# Reshaping a nanobody against a Psychrobacter head-tail adaptor protein

The target is a head-tail adaptor protein from Psychrobacter.

Target sequence: MVKISRGKLNTPIGILRATTTQDDYGAVISTFAQVSQTFCEWLPLSANAVIQAHTEGMTITAKLHVDLQTDINQTDQIKNLNDGQIYELITVMPVPTDNKKIIICKVSHV

Starting nanobody, numbered sequentially along the chain: EVQLVESGGGLVQAGGSLRLSCVASGITISDQILAWYRQPPGNERDWVATIIGSLTFYADSVKGRFTVSRDNAKNTLYLQMNSLEPEDTATYYCWDVNDNIWGQGTLVTVSS

In silico complex, binder last:
């Protein structure tokens, strides 16, 4: 049973995962590719939380709620499909009672 | 070897307070993302609070009543639990998110 209202899951995102390959010379090449697509609730962080993170040298730009069954790892990235912006994950917190995962992330500068 | 050891659980009457501790060894907690989870009897572990640097995040059910903090000098994570309710009865676990290490848990029982 889904605890998140479908009306709240209104932001399409791609889940990007690193894969490694070797070129013809044996060098390891790591690339991110979209492995799945889902919807999330995109939530602003409070001004106090943003200020506090900044004073500690951290940039945190978004909090997301996704369905608990979403296949996402700490090392994945998220692409907001509405604007193409890519985000790196800071943490993924499962919340089984609400059938969701909470994701804290920051804008990727690459 | 990395270990997390919870303590401070016990029996408390509704409306009371407890302070849980999670002492870490083999890691320095100042660099870690740390969380508290709880497992009510017969249920899955569920999220309580997370601390990232000095930023704190709380489940709605505990917001305003519980406070997560850390003391880097003692390498210890704390959970101050106030205004306890019988629904807070659970085994409480600390979690090092970066290393995916869990403690053994400490039981909190809140009686009416």
């Amino acid at each position: 049973m889904v605890k998140i209202s479908r009306g709240k899951l209104n932001t399409p995102i791609g889940i990007l995962r690193a894969t490694t390959t070797q070129d013809d010379y044996g060098a390891v090449i790591s690339t991110f590719a979209q492995v799945s697509q889902t919807f999330c609730e995109w939530l602003p962080l409070s001004a106090n939380a943003v200020i506090q993170a900044h004073t500690e040298g951290m940039t945190i730009t978004a909090k997301l709620h996704v369905d608990l069954q979403t296949d996402i790892n700490q090392t994945d990235q998220i692409k907001n499909l509405n604007d193409g912006q890519i985000y790196e994950l800071i943490t993924v917190m499962p919340v089984p009672t609400d059938n969701k995962k909470i994701i804290i992330c920051k804008v990727s500068h690459v | 070897e990395v270990q997390l050891v919870e303590s401070g659980g016990g029996l408390v009457q509704a409306g009371g307070s407890l302070r849980l501790s999670c002492v870490a060894s083999g890691i320095t907690i100042s660099d870690q993302i740390l969380a508290w989870y709880r497992q009510p009897p017969g249920n899955e572990r569920d999220w309580v609070a997370t601390i990232i640097g000095s930023l704190t995040f709380y489940a709605d059910s505990v917001k305003g009543r519980f406070t997560v903090s850390r003391d880097n000098a003692k390498n210890t994570l704390y959970l101050q639990m106030n205004s306890l309710e019988p629904e807070d009865t659970a085994t409480y676990y600390c979690w090092d998110v970066n290393d995916n290490i869990w403690g053994q848990g400490t039981l909190v029982t809140v009686s009416s």

All structures here are computed models, so every effect on binding is a prediction and not a measurement.

## Round 1: I52D + L55S + F57Q + W95Y

In the binder's CDR2, I52 touches target M58 and I90, L55 lies against the target helix at A49, Q52 and A53, and F57 meets target I104. In CDR3, W95 rests on target P94. The variant ranks lower than the parent sequence and cannot be placed reliably. Making three hydrophobic side chains polar probably costs nonpolar contact.

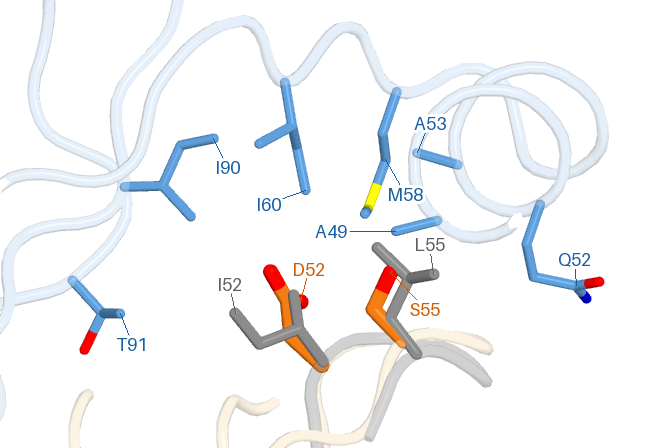
I52D and L55S laid onto the parent's pose near target A49, Q52, M58 and I90, with old side chains gray, new ones orange and target residues blue. Each close-up shows one of several predicted models, with close polar atoms joined by dashes; a bond that most other predictions lack is treated as absent in the text.

## Round 2: T50I + S54G + V97N + N100Q

Binder T50 touches target M93, and S54 hydrogen-bonds to target Q52 and E56. V97 only grazes target Q74 and T91, while N100 has no lasting partner. This combination ranks far higher and becomes the parent sequence.

I50 keeps the M93 contact with a more hydrophobic side chain, and N97 hydrogen-bonds to target T91 and the backbone of I90. G54 gives up the serine's bonds, and Q100 brushes target Q74. Elsewhere, binder W47 replaces Y37 in bonding to the target P94 backbone, and binder D60 gains a salt bridge to target K100. Better matching at 50 and 97 is a plausible explanation, though neither is tested alone.

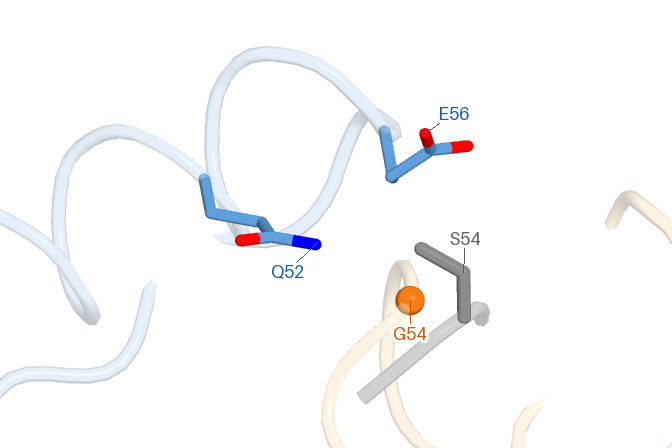
S54G beside target Q52 and E56.

## Round 3: L55P + F57N

Binder L55 covers target A49, Q52, A53 and I60, and F57 now touches target L45 and I60. The pair is computed to be strongly unfavorable, and no dependable complex emerges. Proline may distort CDR2, while asparagine offers little to a hydrophobic patch.

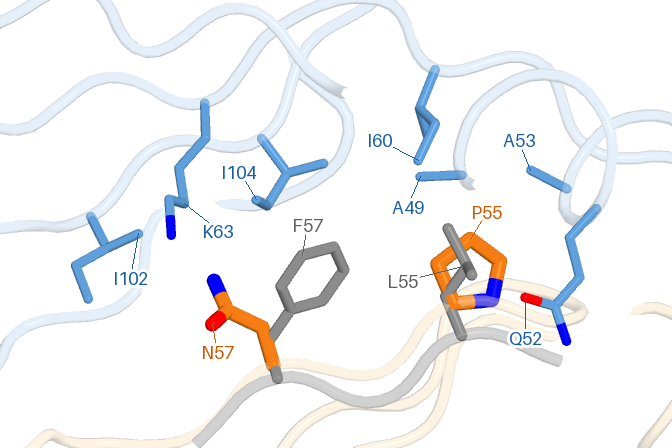
L55P and F57N near target A49, Q52, A53, I60 and I104.

## Round 4: I50T + N97Y

Binder I50 sits against target M93, and N97 bonds to target I90 and T91. The result is far inferior by the score, with an uncertain binding position. Threonine offers methionine less nonpolar surface, and tyrosine is probably too long to reproduce the asparagine's bonds.

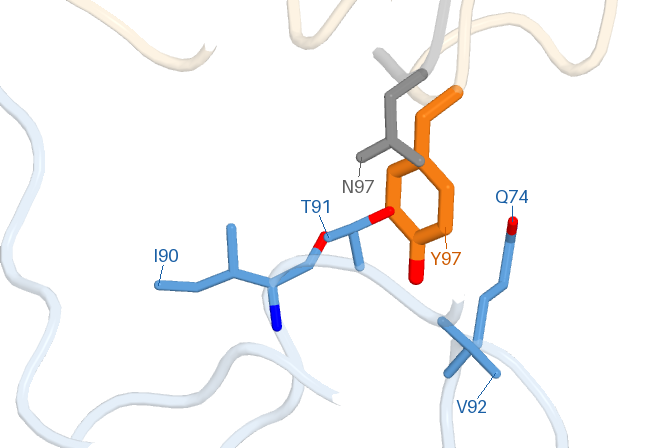
N97Y near target Q74, I90, T91 and V92.

## Round 5: G53S + L55D + N97Q

Binder G53 skims target Q52, A53, E56 and M58, L55 lies on the neighboring helix, and N97 bonds to target I90 and T91. The variant ranks much lower, and the model cannot settle on a pose. Aspartate brings charge to a largely nonpolar patch, and glutamine's extra carbon may misplace the amide.

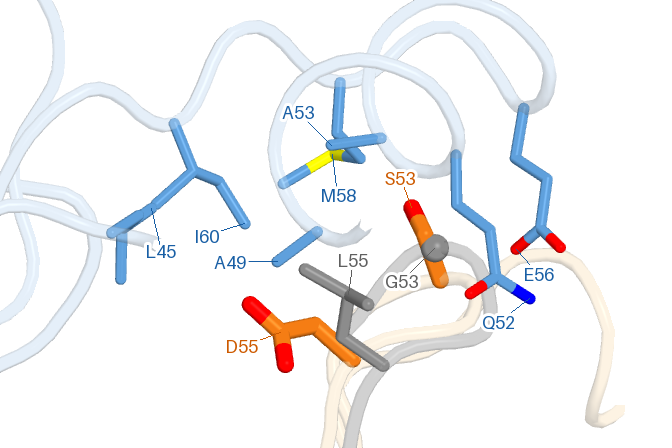
L55D and G53S near target A49, Q52, A53, E56 and M58.

## Round 6: I50L + I52V + L55M + N97G

Binder I50 touches target M93, I52 meets target M58 and I104, and L55 and N97 hold their helix and strand contacts. This set is inferior by the score.

L50 retains M93, but V52 shifts to target I60 and M55 to target L45 and A49. G97 bonds through its backbone to target Q74 and T91. Binder W47 loses its backbone bond and D60 its salt bridge, suggesting that even conservative hydrophobic swaps can accompany a reseating of the interface.

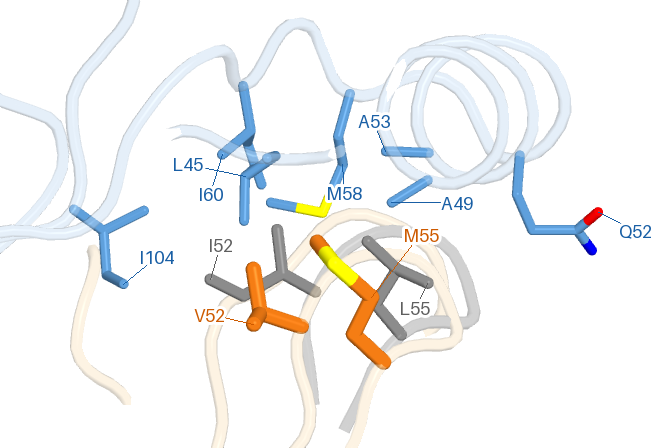
L55M and I52V among target L45, A49, M58, I60 and I104.

## Round 7: L55F + N97K

The parent's L55 touches target A49, Q52, A53 and I60, while its N97 makes two hydrogen bonds to the target. The variant ranks far lower.

F55 reaches the same four residues. K97 keeps the bond to the target I90 backbone but merely rests against T91, and binder I33 leaves target M58. The missing T91 bond may matter, although these modest shifts do not explain so large a drop.

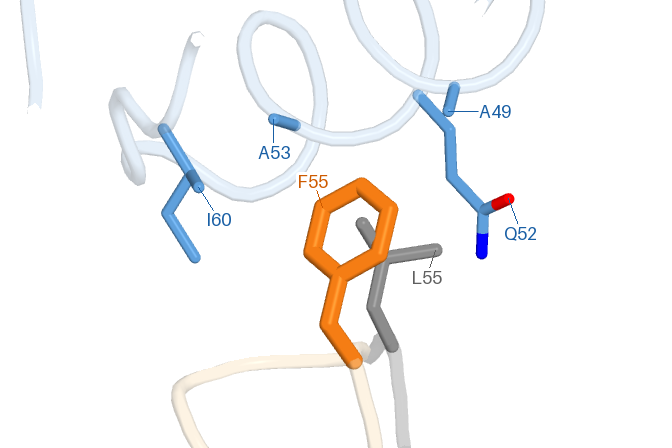
L55F against target A49, Q52, A53 and I60.

## Round 8: I33W + L55V + N97T + Q100Y

Binder I33, in CDR1, touches target M58, and L55 lies on the helix. N97 bonds to target I90 and T91, with Q100 just reaching target Q74. Together the replacements are computed to be highly unfavorable, leaving the pose unresolved. Tryptophan may crowd M58, or threonine may fall short of the strand, but the individual effects cannot be separated.

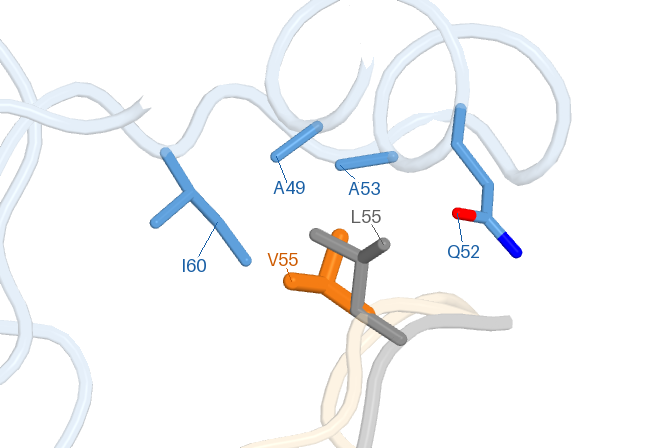
L55V near target A49, Q52, A53 and I60.

## Round 9: D31G + I50T + N97F + Q100D

Binder D31 and Q100 make glancing contact with target M58 and Q74, respectively. I50 touches target M93, and N97 bonds to target I90 and T91. By the score this variant is far inferior, and it has no trustworthy placement. As in round 4, threonine at 50 accompanies an aromatic ring at 97, plausibly weakening two contact points at once.

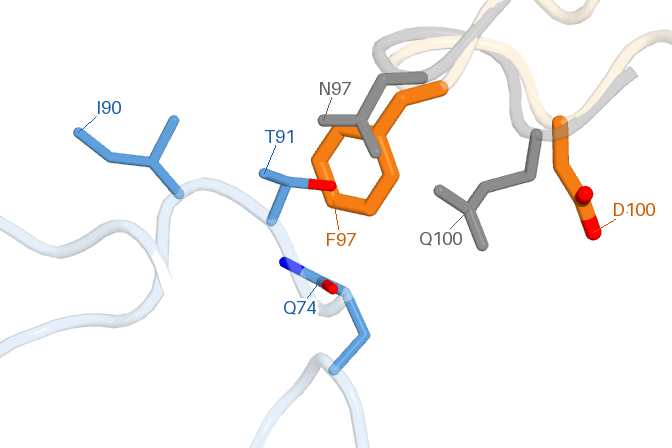
N97F and Q100D near target Q74, I90 and T91.

## Round 10: I33V + G54N + L55Y

Binder I33 touches target M58, G54 passes lightly by target Q52 and E56, and L55 covers the helix and target I60. The combination ranks lower.

V33 moves to target I90, N54 hydrogen-bonds to target E56, and Y55 bonds to the backbone of target A49 and A53. Binder F57 loses target L45. The new hydrogen bonds may not repay the disturbed packing and the cost of stripping water from polar groups.

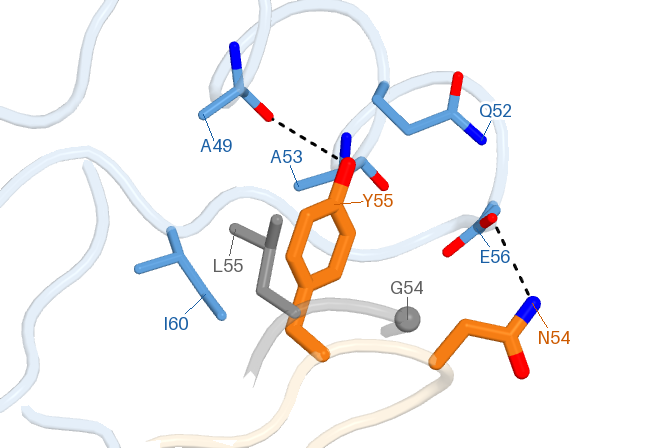
L55Y and G54N beside target A49, Q52, A53 and E56.

## Round 11: I50D + N97P

Binder I50 supplies nonpolar contact with target M93, and N97 supplies bonds to target I90 and T91. This pair ranks far below the parent sequence and yields no credible pose. A carboxylate is a poor partner for methionine, and proline cannot donate a hydrogen bond, so either could be responsible.

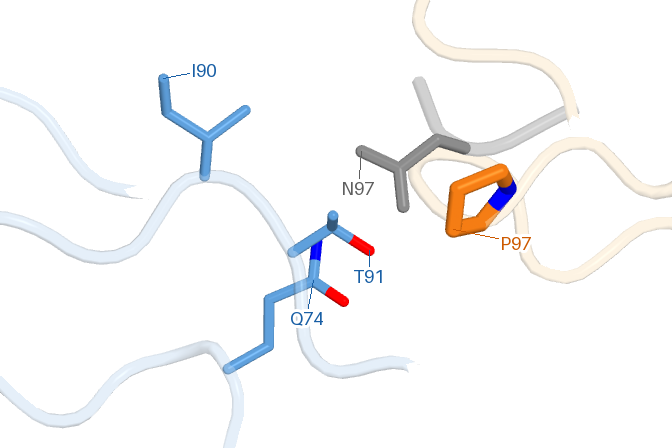
N97P near target Q74, I90 and T91.

## Round 12: D31G + Q32Y + T56L

Binder D31 only grazes target M58, and neither Q32 nor T56 touches the target consistently. The variant is superior by the score and becomes the parent sequence.

The three new residues make no more contact than the old ones, but binder I52 gains target I60 and I90. The benefit may be indirect, through the shape of the loops, since the replaced residues' own contacts do not explain it.

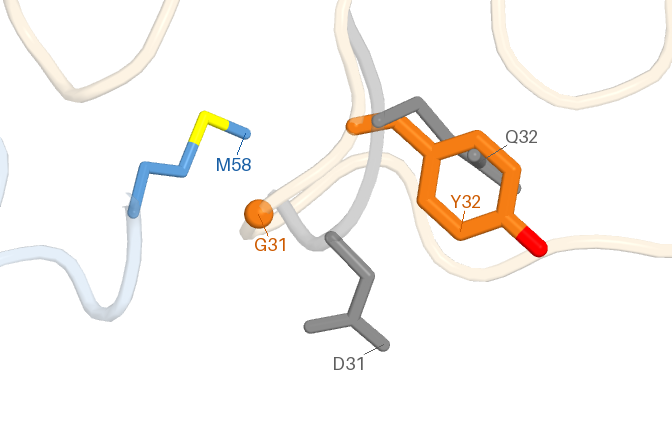
D31G and Q32Y with target M58.

## Round 13: Y32H + I52L + G54R

Binder Y32 has no regular partner, I52 touches target I60, I90 and I104, and the G54 backbone bonds to target Q52. These replacements are computed to be unfavorable.

H32 remains unengaged, and L52 touches only target M58. R54 forms a salt bridge with target E56 but loses the backbone bond. A charge pair apparently does not make up for the other changes, which include a narrower hydrophobic footprint at 52.

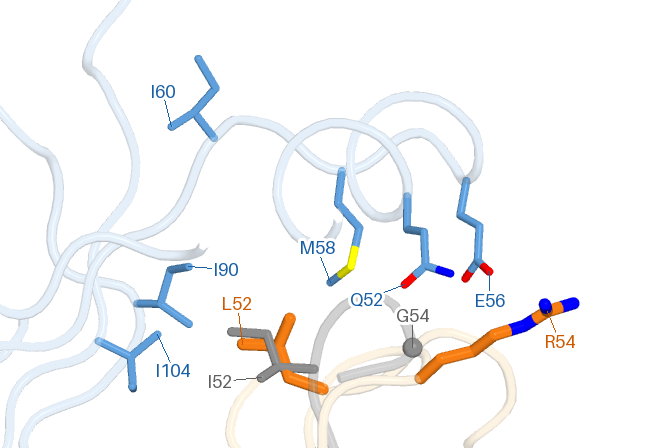
I52L and G54R among target Q52, E56, M58, I60, I90 and I104.

## Round 14: Y32N + N97F + Q100D

Binder Y32 stays clear of the target, N97 bonds to target I90 and T91, and Q100 now hydrogen-bonds to target Q74. The variant ranks much lower.

F97 leans on Q74, while N32 and D100 find no stable partner. All three CDR3 hydrogen bonds disappear, which is the likeliest cause.

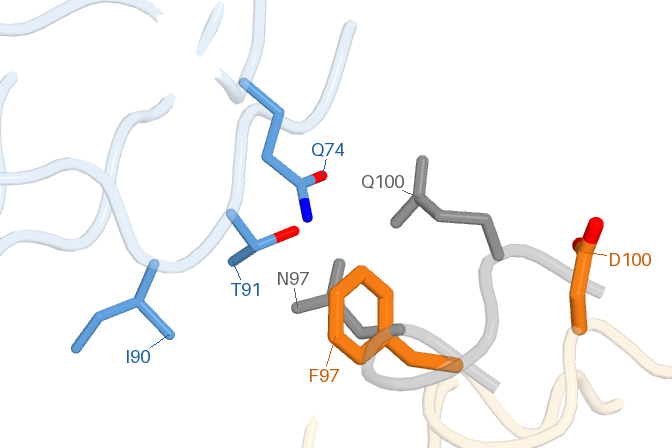
N97F and Q100D beside target Q74, I90 and T91.

## Round 15: I33V + L55V

Binder I33 touches target M58, and in this parent L55 reaches target A49 and Q52. The pair ranks higher and is carried forward as the parent sequence.

V33 keeps M58, while V55 adds target A53 and I60. Binder I50 gains target T91, F57 gains target I104, and the G54 backbone bonds to target E56, although I52 loses target I60. Smaller side chains may let the loops settle closer. Both replacements appeared earlier in lower-ranked combinations, a reminder that a group's outcome does not judge each member.

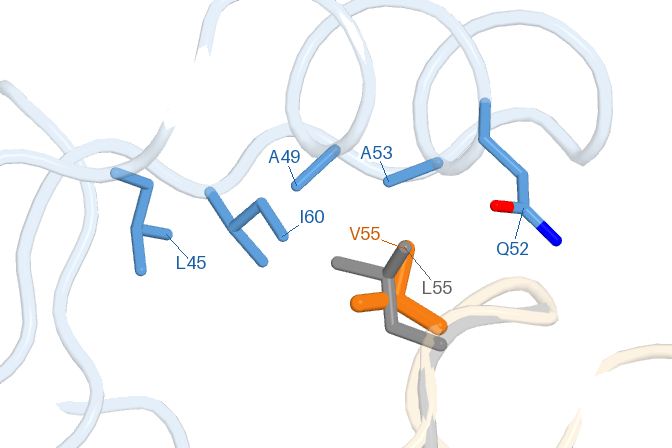
L55V beside target L45, A49, Q52, A53 and I60.

## Round 16: S30R + I52V + N97D

Binder S30 has no persistent contact, I52 spans target M58, I90 and I104, and N97 bonds to target I90 and T91. The set is far inferior by the score.

R30 reaches target E56, but V52 keeps only M58. D97 bonds to target Q74 and T91 and loses the I90 backbone, probably because aspartate lacks the amide's hydrogen-bond donor. The binder's D60 salt bridge and Q100 hydrogen bond also vanish, so the cost may be spread widely.

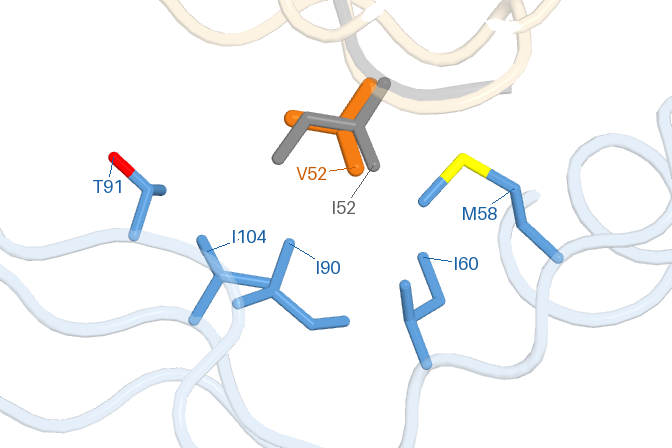
I52V among target M58, I60, I90, T91 and I104.

## Round 17: G53A + N97T

Binder G53 lies just within reach of target Q52, A53, E56 and M58, and N97 holds its two bonds. The computed effect is strongly unfavorable.

The new alanine presses against target A53 and M58, while T97 only skims target Q74 and T91. Binder W47 loses its backbone bond, I50 loses target T91, and I52 loses target M58. The lost bonds at 97 probably hurt, and the added methyl may wedge CDR2 outward.

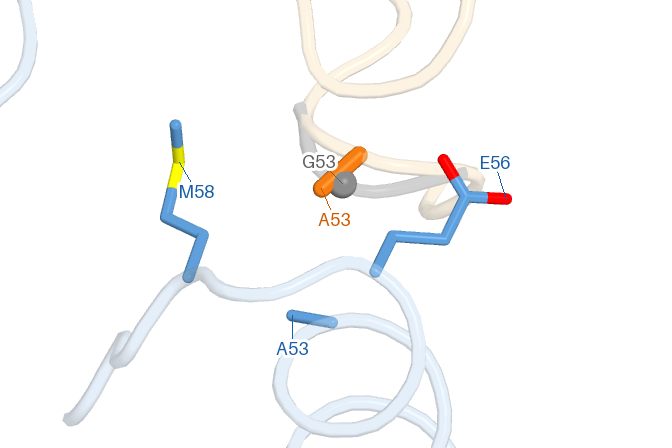
G53A beside target A53, E56 and M58.

## Round 18: G54I + V55Y

The binder's G54 backbone bonds to target Q52 and E56, and V55 fits against target A49, Q52, A53 and I60. The variant ranks far lower.

I54 touches Q52 but makes neither bond. Y55 meets target L45, A53 and I60 and bonds to the A49 backbone. Binder V33 and I52 both lose target M58, binder R70 loses a salt bridge to target E56, and K63 of the binder nears the like-charged K63 of the target. The added bulk seems to displace the loop.

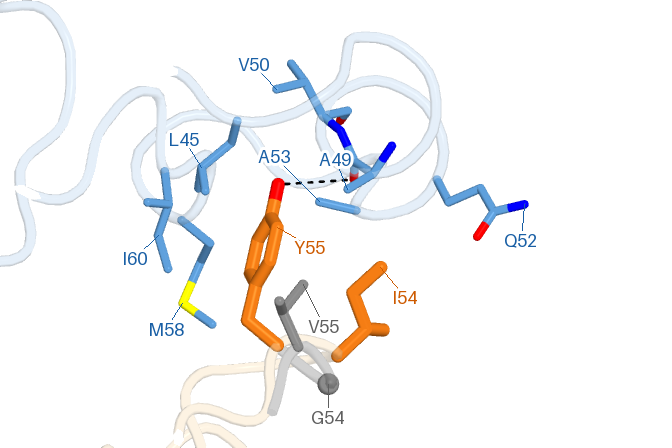
V55Y and G54I near target L45, A49, Q52, A53, M58 and I60.

## What the predictions favor for this target

The best design comes from round 15. It ranks far higher than the start, has a confidently modeled interface, and carries D31G + Q32Y + I33V + T50I + S54G + L55V + T56L + V97N + N100Q.

Final sequence: EVQLVESGGGLVQAGGSLRLSCVASGITISGYVLAWYRQPPGNERDWVAIIIGGVLFYADSVKGRFTVSRDNAKNTLYLQMNSLEPEDTATYYCWDNNDQIWGQGTLVTVSS

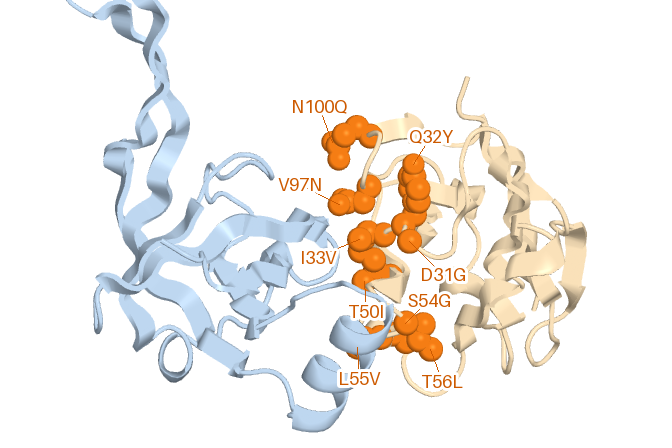
The final complex, with the target pale blue, the binder pale orange and side chains that differ from the start as orange spheres.

The predictions favor hydrophobic side chains of well-matched size across the nonpolar face. Binder V33 meets target M58, I50 meets T91 and M93, and I52 spans M58, I90 and I104. Binder V55 fits the target helix and I60, while F57 covers target L45 and I104. Glycines at binder 53 and 54 appear to let that loop approach the helix closely.

At binder 97 they favor asparagine, bonded to target T91 and the I90 backbone, with binder Q100 reaching target Q74. Every variant that replaces N97 ranks lower, though always with other replacements present.

The unchanged framework also carries the modeled interface. Binder W47 lies against target M93, V95 and I102 and bonds to the P94 backbone. Binder D46 bonds to target T97, and binder D60 and R70 pair with target K100 and E56.

The predictions argue against polar or charged residues at binder 50, 52, 55 and 57, against aromatic bulk at 55, and against side chains at 53 and 54. A new hydrogen bond or salt bridge appears to be a poor trade when it disturbs this close fit.